# A nanobody interface with ribonuclease VapC

The surface of the actinomycete ribonuclease VapC covered by this nanobody combined a hydrophobic patch between helices, a prominent arginine and an acidic loop leading into a strand. All structures and binding outcomes described here were computational predictions, and none was measured experimentally.

Target sequence: MIALDASVLIAVLRSADPHHDAALGVFERDDEFVAHTLTLAEVLTGAVRTGQDQELVDLFTRLGIQELGRLENEALRLARLRAETPLKLPDCCVLLAAESQLAALATFDARLAATAAGRGVSVIGG

Starting nanobody: QVQLVESGGGLVQAGGSLRLSCAASGSISSLIVMGWYRQAPGKQRELVAAIRTSRSTKYADSVKGRFTLSRDNAKNTVYLQMNSLKPEDTAVYYCNVGLRDDYWGQGTQVTVSS

Modelled complex:
């Protein structure tokens, strides 16, 4: 299982992104994908503004991306991550998705990658 | 640019089977996910099934257990085996590939008579 950061989703959607080919490689893996609700909302915001939101939701379905719903004690778990790490809350959501699902974490964000690795999470893209 | 060649549609009795195929050519990023949508008259187009280069598949709930999507990566071709067909499966079926730059086939009619 691979928990997805917004940076991976953005990169796969943009052919000119410097991480585009690496992001394609994530989705070529024989694995399942999960993303936190807030991570998906972050990526969807631009598509809503351009009227392309349903198209992008359909693409997430075709890529096999599962939305990670609300977790037990999620607020407290996010607060602990936010307090114990240098991460802002959006990245804490990604890290929580990875830890709660015992998943690898895919990201191109160096701070998130380093923090996840320091907590024993396998990092892709890093 | 991506080109799509669809085949395999037609008329079949309820309970029968059909096999659709779609051969694609284009950039590897366009072919990472391939699949089928369908559109019945007066309805919105809906996803039927999708498959990645890894051969990981996703199915609409309405077709699970009856339809099987497979992929030949060497030929960039997907096959939709449709078994136990019902009148409700009557639609135009469209091959779809792409990420941001969606590519669509011209569509093939599937008609299931009672």
């Amino acid at each position: 299982m691979i928990a997805l950061d917004a940076s991976v989703l953005i990169a796969v959607l943009r052919s000119a992104d410097p991480h585009h080919d690496a992001a394609l490689g994530v989705f070529e893996r024989d694995d399942e994908f999960v993303a936190h609700t807030l991570t998906l909302a972050e990526v969807l915001t631009g598509a809503v503004r351009t009227g392309q939101d349903q198209e992008l939701v359909d693409l997430f379905t075709r890529l096999g991306i599962q939305e990670l719903g609300r977790l037990e004690n999620e607020a407290l778990r996010l607060a602990r991550l936010r307090a114990e790490t240098p991460l802002k809350l959006p990245d804490c959501c990604v890290l929580l998705a990875a830890e709660s699902q015992l998943a690898a974490l895919a990201t191109f964000d160096a701070r998130l990658a380093a923090t996840a690795a320091g907590r024993g999470v396998s990092v892709i893209g890093g | 640019q991506v080109q799509l060649v669809e085949s395999g549609g037609g008329l079949v009795q309820a309970g029968g089977s059909l096999r659709l195929s779609c051969a694609a050519s284009g950039s590897i990023s366009s072919l990472i996910v391939m699949g089928w949508y369908r559109q019945a008259p007066g309805k919105q187009r809906e996803l039927v099934a999708a498959i990645r280069t890894s051969r990981s598949t996703k199915y609409a709930d309405s077709v699970k257990g009856r339809f099987t999507l497979s992929r030949d990566n060497a030929k960039n071709t997907v096959y939709l085996q449709m078994n136990s067909l019902k009148p409700e499966d009557t639609a135009v079926y469209y091959c779809n590939v792409g990420l941001r730059d969606d590519y669509w086939g011209q569509g093939t009619q599937v008609t299931v008579s009672s």

Residues were numbered sequentially along each chain, without an antibody numbering scheme. Each step made one or more replacements in the template, the best design up to that point, and was compared with it.

## The central arginine and the acidic loop

Step 1 made N96D in CDR3, where Asn96 hydrogen-bonded to target Arg62. The predicted interaction suffered, and the template was kept. Asp96 did form a salt bridge with Arg62. Because binder Asp102 already paired with that arginine, a second carboxylate may not have repaid the cost of shedding its water.

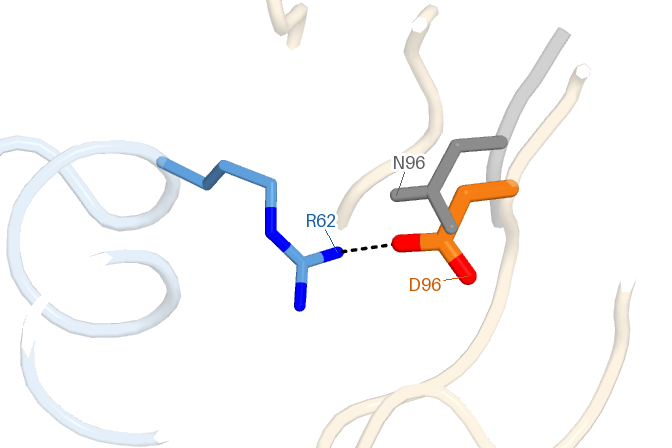
N96D beside target Arg62, with the old side chain gray, the new one orange and the target blue. The close-ups each come from a single predicted structure, whose polar contacts are dashed; the text counts only contacts that most of the models share.

In step 2, L99G removed a CDR3 side chain that rested against target Leu59. The prediction placed the variant far below the template. No reliable binding arrangement emerged, suggesting that the starting interface depended on this leucine's hydrophobic contact or on a less flexible loop.

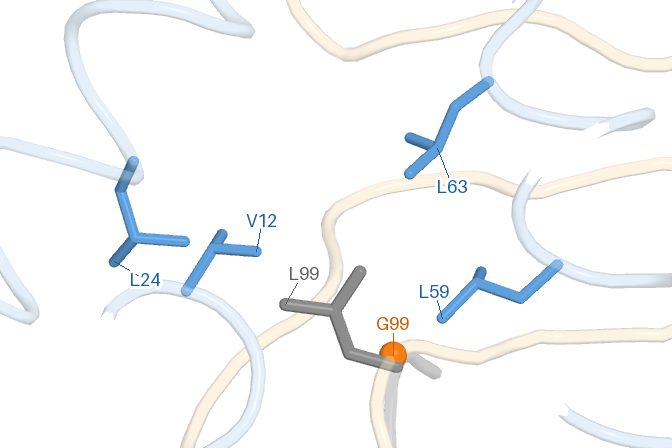
L99G with target Val12, Leu24, Leu59 and Leu63.

Step 3 introduced S56R at a CDR2 serine with no consistent target contact. The variant was predicted to be better able to bind and became the template. Arg56 lay against target Asp30 and Asp31 and formed salt bridges with Asp30 and Glu32. Its length and positive charge probably recruited an acidic patch beyond the reach of serine.

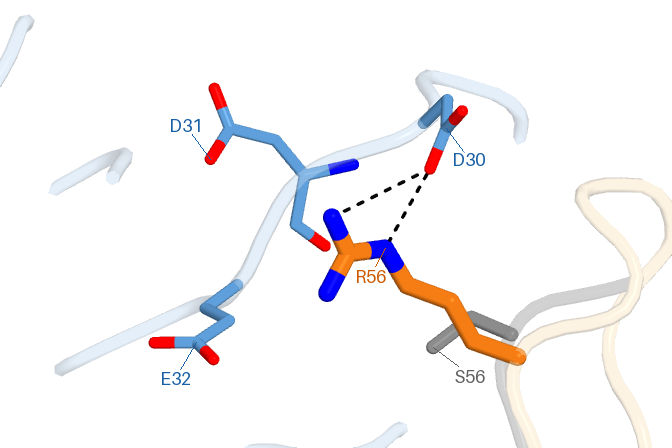
S56R with target Asp30, Asp31 and Glu32.

Step 4 combined T53V+N96A+D102N. Thr53 in CDR2 grazed target Glu28, while Asn96 and Asp102 held target Arg62 through a hydrogen bond and a salt bridge, respectively. The modelled result was a probable loss in affinity. Val53 leaned on Glu28, Ala96 lost contact, and Asn102 and the Gly98 backbone hydrogen-bonded to Arg62. Weaker charge pairing may have contributed, although contacts with target Val12, Phe27 and Glu32 were also lost elsewhere.

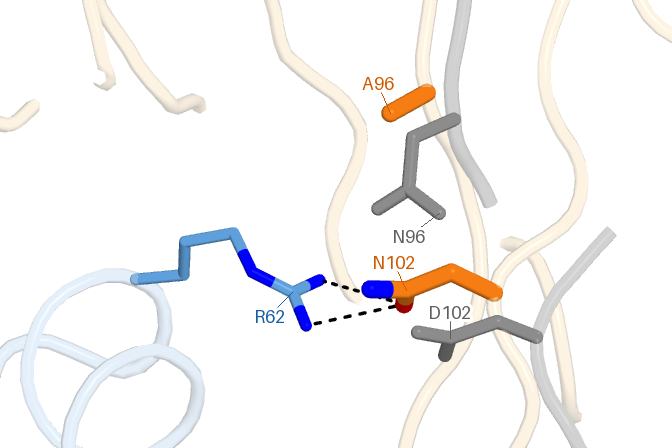
D102N and N96A around target Arg62.

Step 5 made S30V+R52Y+S54K. Binder Ser30 brushed target Leu24, and Ser54 touched target Asp30. Arg52 hydrogen-bonded to the target backbone at Phe27, Arg29 and Asp31 while lying against Phe33 and Leu63. The variant was expected to bind far less tightly than the template. It could not be placed with confidence, plausibly because tyrosine could not reproduce the arginine's hydrogen bonds, though that replacement was not isolated.

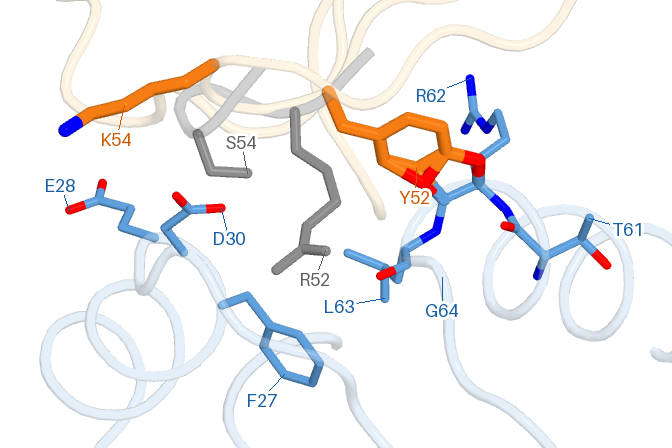
R52Y and S54K with target residues including Phe27, Asp30 and Leu63.

## The hydrophobic patch and its rim

Step 6 introduced V33F+G98S+R100I. Binder Val33 sat against target Arg62 and Leu63, Gly98 skimmed Leu59 and Arg62, and Arg100 touched Leu13 and hydrogen-bonded to target Gln52. Together the replacements sharply reduced predicted binding. No dependable complex was obtained. Larger side chains at binder positions 33 and 98 may have crowded Arg62.

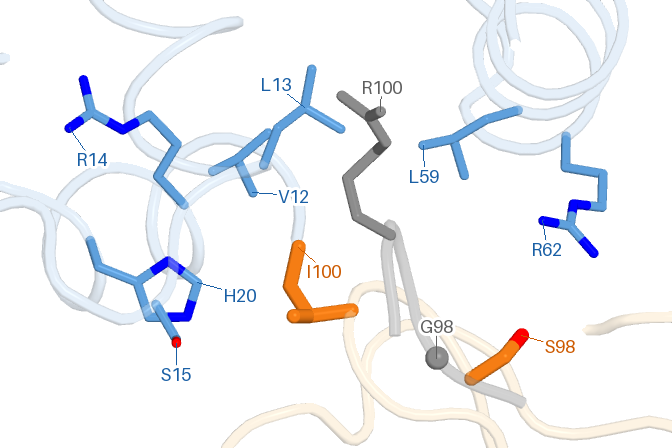
R100I and G98S with target residues including Leu13, Leu59 and Arg62.

Step 7 made I32L+R100E+D101R. Ile32 in CDR1 contacted target Leu24, Phe27 and Glu28; in CDR3, Arg100 reached target Leu13 and Gln52, and Asp101 had no regular partner. The computed interaction benefited, and all three replacements entered the template.

Leu32 kept the contacts with Leu24 and Phe27 and exchanged Glu28 for the hydrophobic Leu63. Glu100 hydrogen-bonded to the side chain and backbone of target Ser15, while Arg101 remained unengaged. Better hydrophobic fit, the new hydrogen bonds or both could have outweighed a new approach of binder Asp102 to the similarly charged target Glu55.

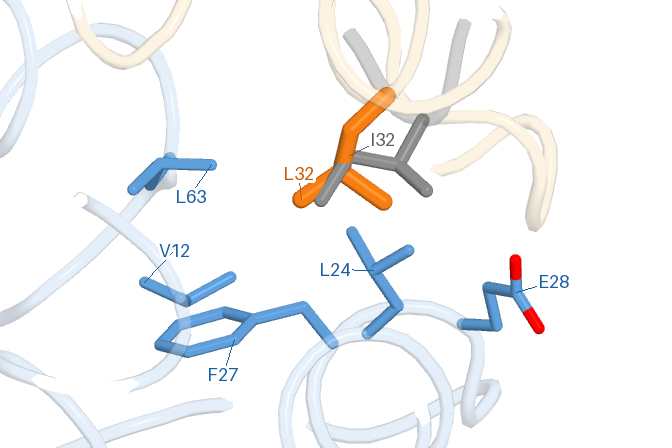
I32L among target Val12, Leu24, Phe27, Glu28 and Leu63.

In step 8, K58N shortened a CDR2 side chain that lay along target Thr61. The prediction placed the variant about level with the template, which was retained. Asn58 hydrogen-bonded to the Thr61 backbone, apparently trading one modest contact for another.

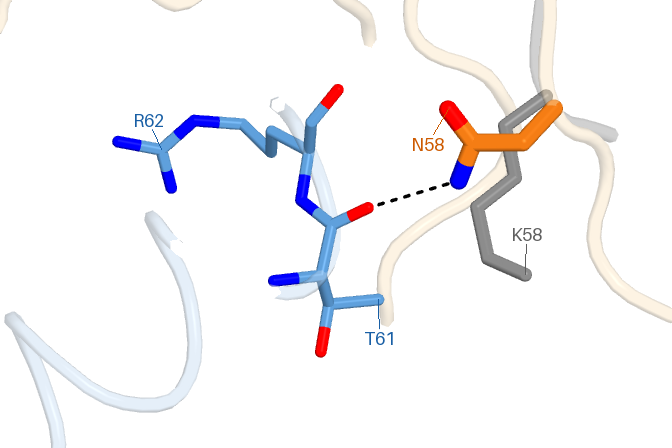
K58N beside target Thr61 and Arg62.

Step 9 combined I28T+K58N+L99G. Binder Ile28 had no stable contact, whereas Lys58 and Leu99 touched target Thr61 and Leu59, respectively. The variant was predicted to bind about as well as the template and was not adopted. Thr28 remained free, Asn58 again bonded to the Thr61 backbone, and Gly99 only skimmed target Leu13 and Leu59.

Elsewhere, binder Ser30, Leu32 and Arg52 gained contacts with target His20, Val12 and Arg29, respectively, while Ser29 left target Leu24 and Arg56 lost its bridge to Glu32. The contrast with step 2 suggested that the intervening replacements had made Leu99 dispensable.

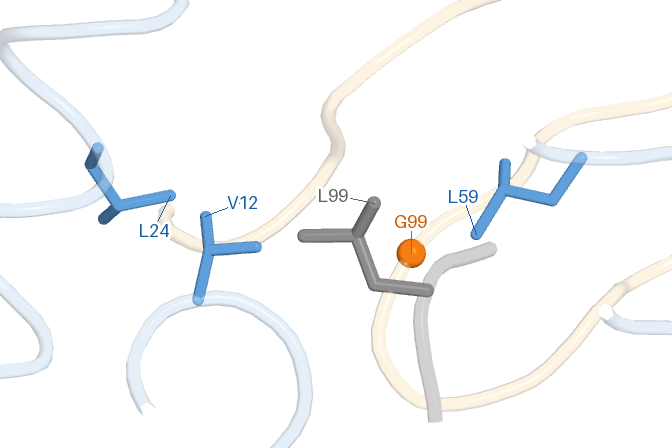
L99G near target Val12, Leu24 and Leu59.

## The CDR2 turn and the helical face

Step 10 made S54K+L99V+D102Y. Ser54 lightly touched target Glu28, Arg29 and Asp30, Leu99 met Leu59, and Asp102 paired with Arg62 near Glu55. The models pointed to a large loss in affinity. Lys54 found no steady partner, Val99 contacted target Val12 and Leu59, and Tyr102 lay against Glu55, Leu56 and Leu59, hydrogen-bonding to the Leu56 backbone. Binder Arg52 also gained contacts. These additions apparently could not offset losing the salt bridge, Ser54 or both.

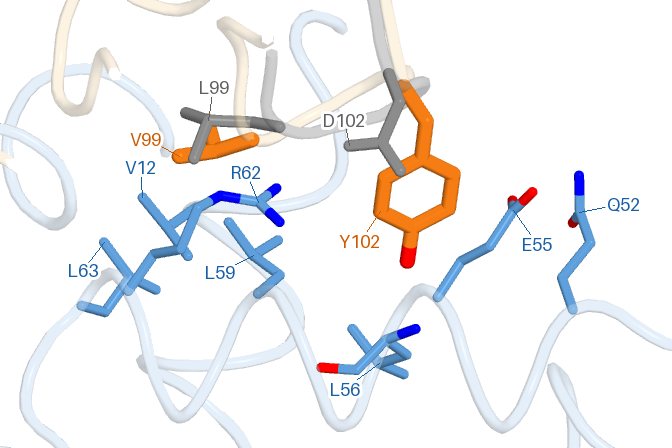
D102Y and L99V with target residues including Val12, Glu55, Leu56, Leu59 and Arg62.

Step 11 introduced S29I+S54N+N96R. Binder Ser29 touched target His20 and Leu24, Ser54 bordered the acidic loop, and Asn96 hydrogen-bonded to target Arg62. The variant was expected to bind much less tightly. Its placement was uncertain. Repulsion between Arg96 and Arg62 was one plausible cause, inseparable here from the loss of the serines.

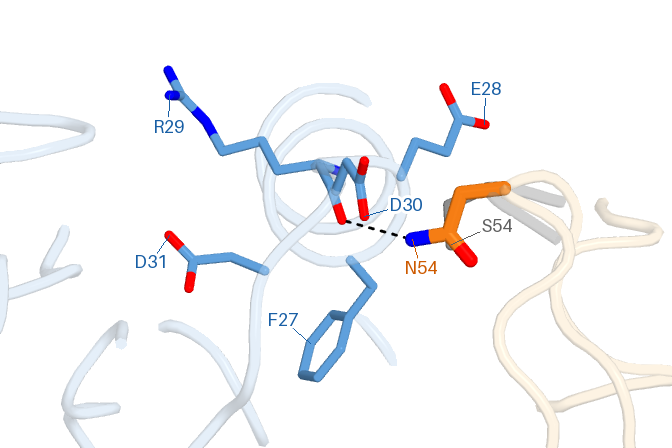
S54N beside the target segment from Phe27 to Asp31.

In step 12, T57A altered a CDR2 residue without a lasting target contact. Predicted binding was essentially unchanged, and the template stood. Ala57 likewise made no contact, and the extra hydrogen bonds from binder Arg52 to the target backbone at Arg29 and Leu63 brought no evident advantage.

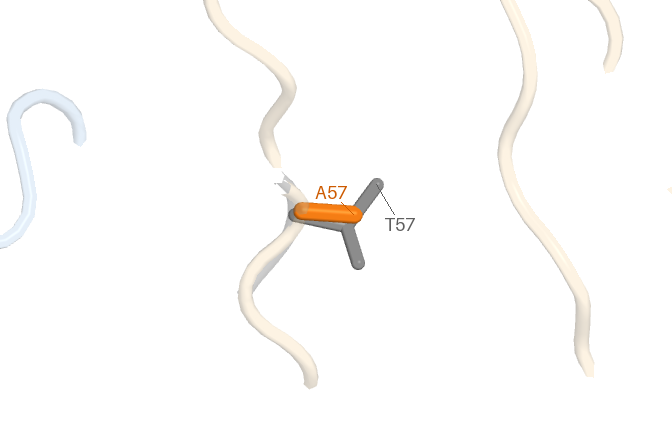
T57A, with no target residue close enough to be drawn.

Step 13 made L32R+L99N+D102I. Binder Leu32 covered target Leu24, Phe27 and Leu63, Leu99 touched Leu59, and Asp102 bridged to Arg62. The predicted interaction suffered severely. No convincing complex formed, perhaps because polar groups now faced the hydrophobic patch while Arg62 had lost its countercharge.

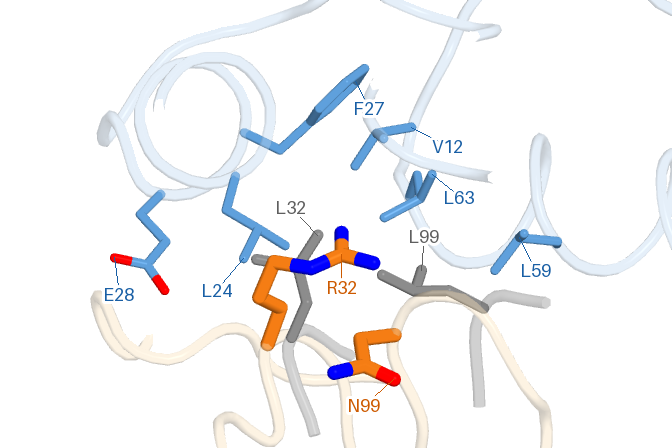
L32R and L99N with target residues including Leu24, Phe27, Leu59 and Leu63.

Step 14 combined S29G+V33S+R52Y. Binder Ser29 contacted target His20 and Leu24, and Val33 contacted Arg62 and Leu63. Arg52 bonded to the backbone of target Asp31 and rested on target Phe33 and Leu63. The prediction put the variant far below the template. Its binding mode was unresolved, as with R52Y in step 5, which cast suspicion on that replacement without establishing it as the cause.

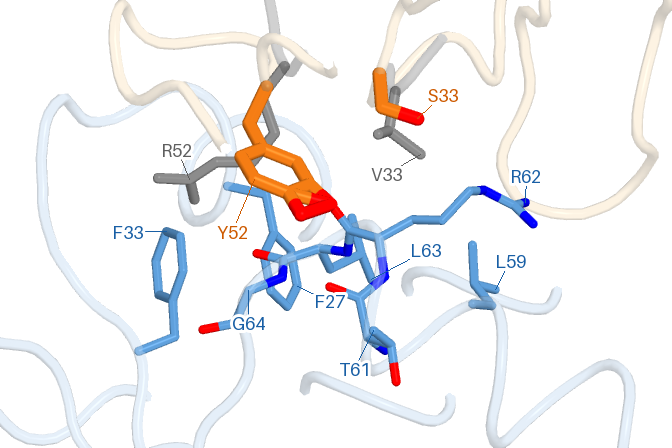
R52Y and V33S with target residues including Phe27, Phe33, Arg62 and Leu63.

Step 15 made S54I alone, at the serine that grazed target Glu28, Arg29 and Asp30. The nanobody was predicted to be much less able to bind. Ile54 had no consistent contact, and Arg56 lost its salt bridge to target Glu32, although Arg52 gained contacts with target Phe27, Arg29 and Leu63. The contacts did not explain so large a loss; the CDR2 turn may have needed a small polar residue.

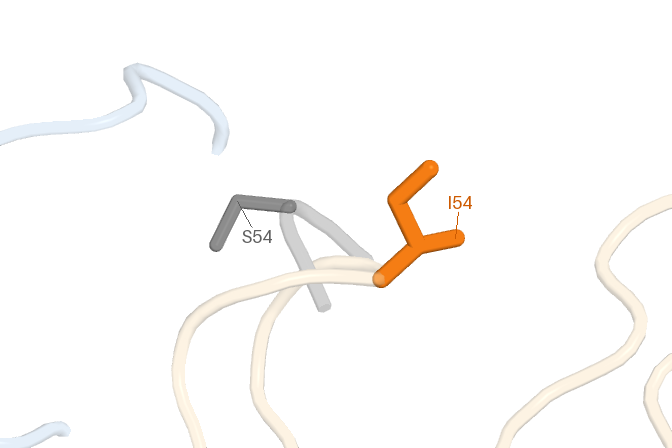
S54I, with the old binder laid onto the new pose and no target residue close enough to be drawn.

## CDR contacts around the target leucines

In step 16, L32N replaced the binder leucine seated against target Leu24, Phe27 and Leu63. The computed outcome was a large loss in affinity. Asn32 held no steady contact, and binder Ser29 parted from Leu24. Since asparagine is close to leucine in size, the result suggested a need for hydrophobic character here.

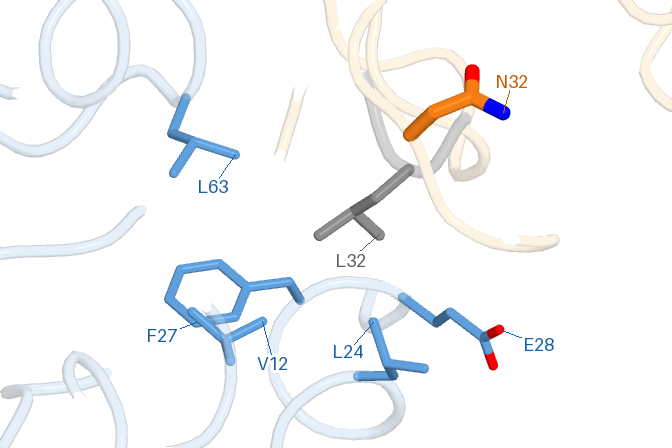
L32N with target Val12, Leu24, Phe27, Glu28 and Leu63.

Step 17 applied L99G to the current template, again removing the side chain that met target Leu59. Taken alone, it was expected to leave binding about as tight as before, and it was not carried forward. Gly99 brushed target Leu13 and Leu59, and binder Ser29 left Leu24. Meanwhile, Leu32 reached target Val12, Arg52 bonded to the target Arg29 backbone, and the Asp102 backbone bonded to target Glu55. As in step 9, Leu32 may have compensated, though it was not the only difference from step 2.

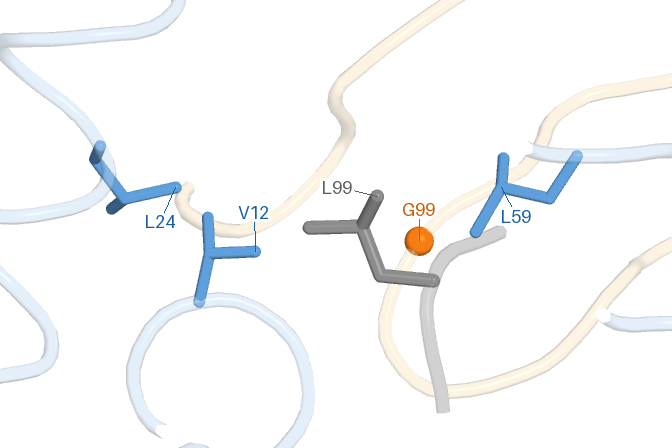
L99G beside target Val12, Leu24 and Leu59.

Step 18 introduced G98P at the CDR3 glycine that lightly touched target Leu59 and Arg62. The replacement greatly reduced predicted binding. No trustworthy placement resulted, possibly because the proline ring restricted the loop backbone or crowded Arg62.

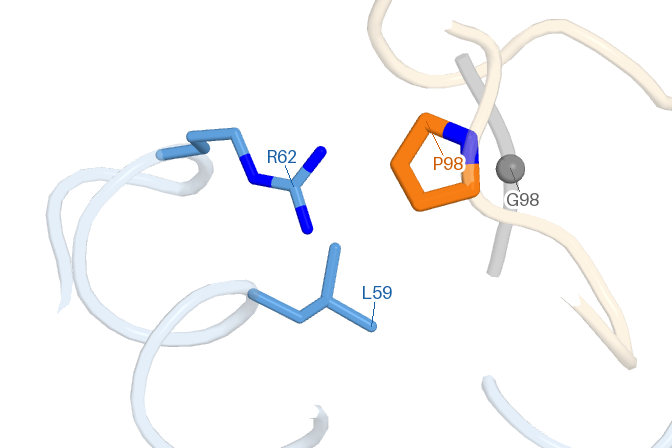
G98P near target Leu59 and Arg62.

Step 19 made V33T+R52K+T53A. Binder Val33 lay against target Arg62 and Leu63, Arg52 engaged target Asp31, Phe33 and Leu63, and Thr53 grazed Glu28. The modelled interaction suffered heavily, and no well-defined complex remained. Lysine preserved the charge but lacked arginine's flat hydrogen-bonding group, and threonine put a hydroxyl into a largely nonpolar contact. Either could have contributed.

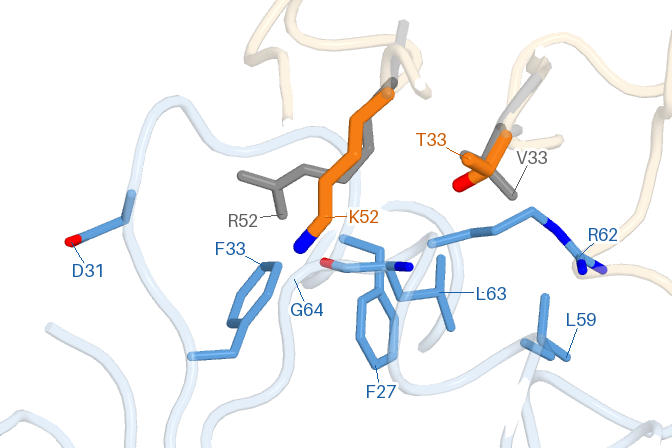
R52K and V33T laid onto the earlier design's pose, with target residues including Asp31, Phe33, Arg62 and Leu63.

## The whole interface

The best design was the template from step 7. It carried I32L+S56R+R100E+D101R and was predicted to bind far better than the starting nanobody, with a confidently modelled interface.

Final sequence: QVQLVESGGGLVQAGGSLRLSCAASGSISSLLVMGWYRQAPGKQRELVAAIRTSRRTKYADSVKGRFTLSRDNAKNTVYLQMNSLKPEDTAVYYCNVGLERDYWGQGTQVTVSS

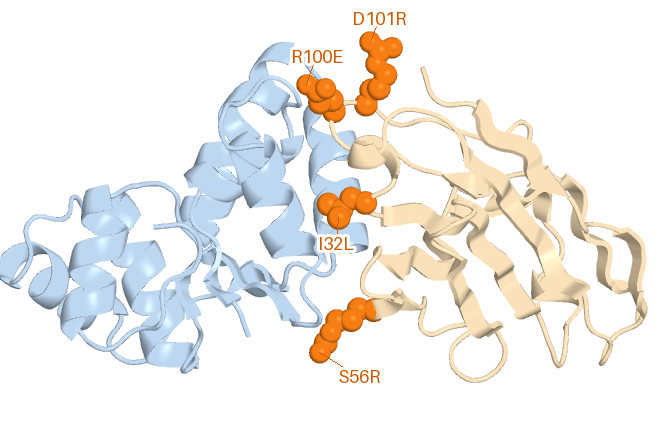
The final complex, with the target pale blue, the binder pale orange and the side chains that differ from the start as orange spheres.

The predictions favored a binder that enclosed target Arg62 with Val33, Ala50 and framework Tyr37 and Leu47, together with a neutral hydrogen-bonding Asn96 and an acidic Asp102. The patch formed by target Leu24, Phe27 and Leu63 called for an aliphatic side chain at binder position 32. Along the acidic loop, arginine suited position 52 for backbone hydrogen bonds and position 56 for salt bridges. Glu100 supplied hydrogen bonds to target Ser15, although its contribution was never isolated.

Binder positions 57 and 58 tolerated the replacements tried, and Leu99 could be spared only in the improved template. The predictions disfavored a polar residue at 32, a charge at 96, a bulky replacement for Ser54 and proline at 98. Every combination that altered Val33, Arg52 or Asp102 also lowered predicted binding, which argued for preserving them.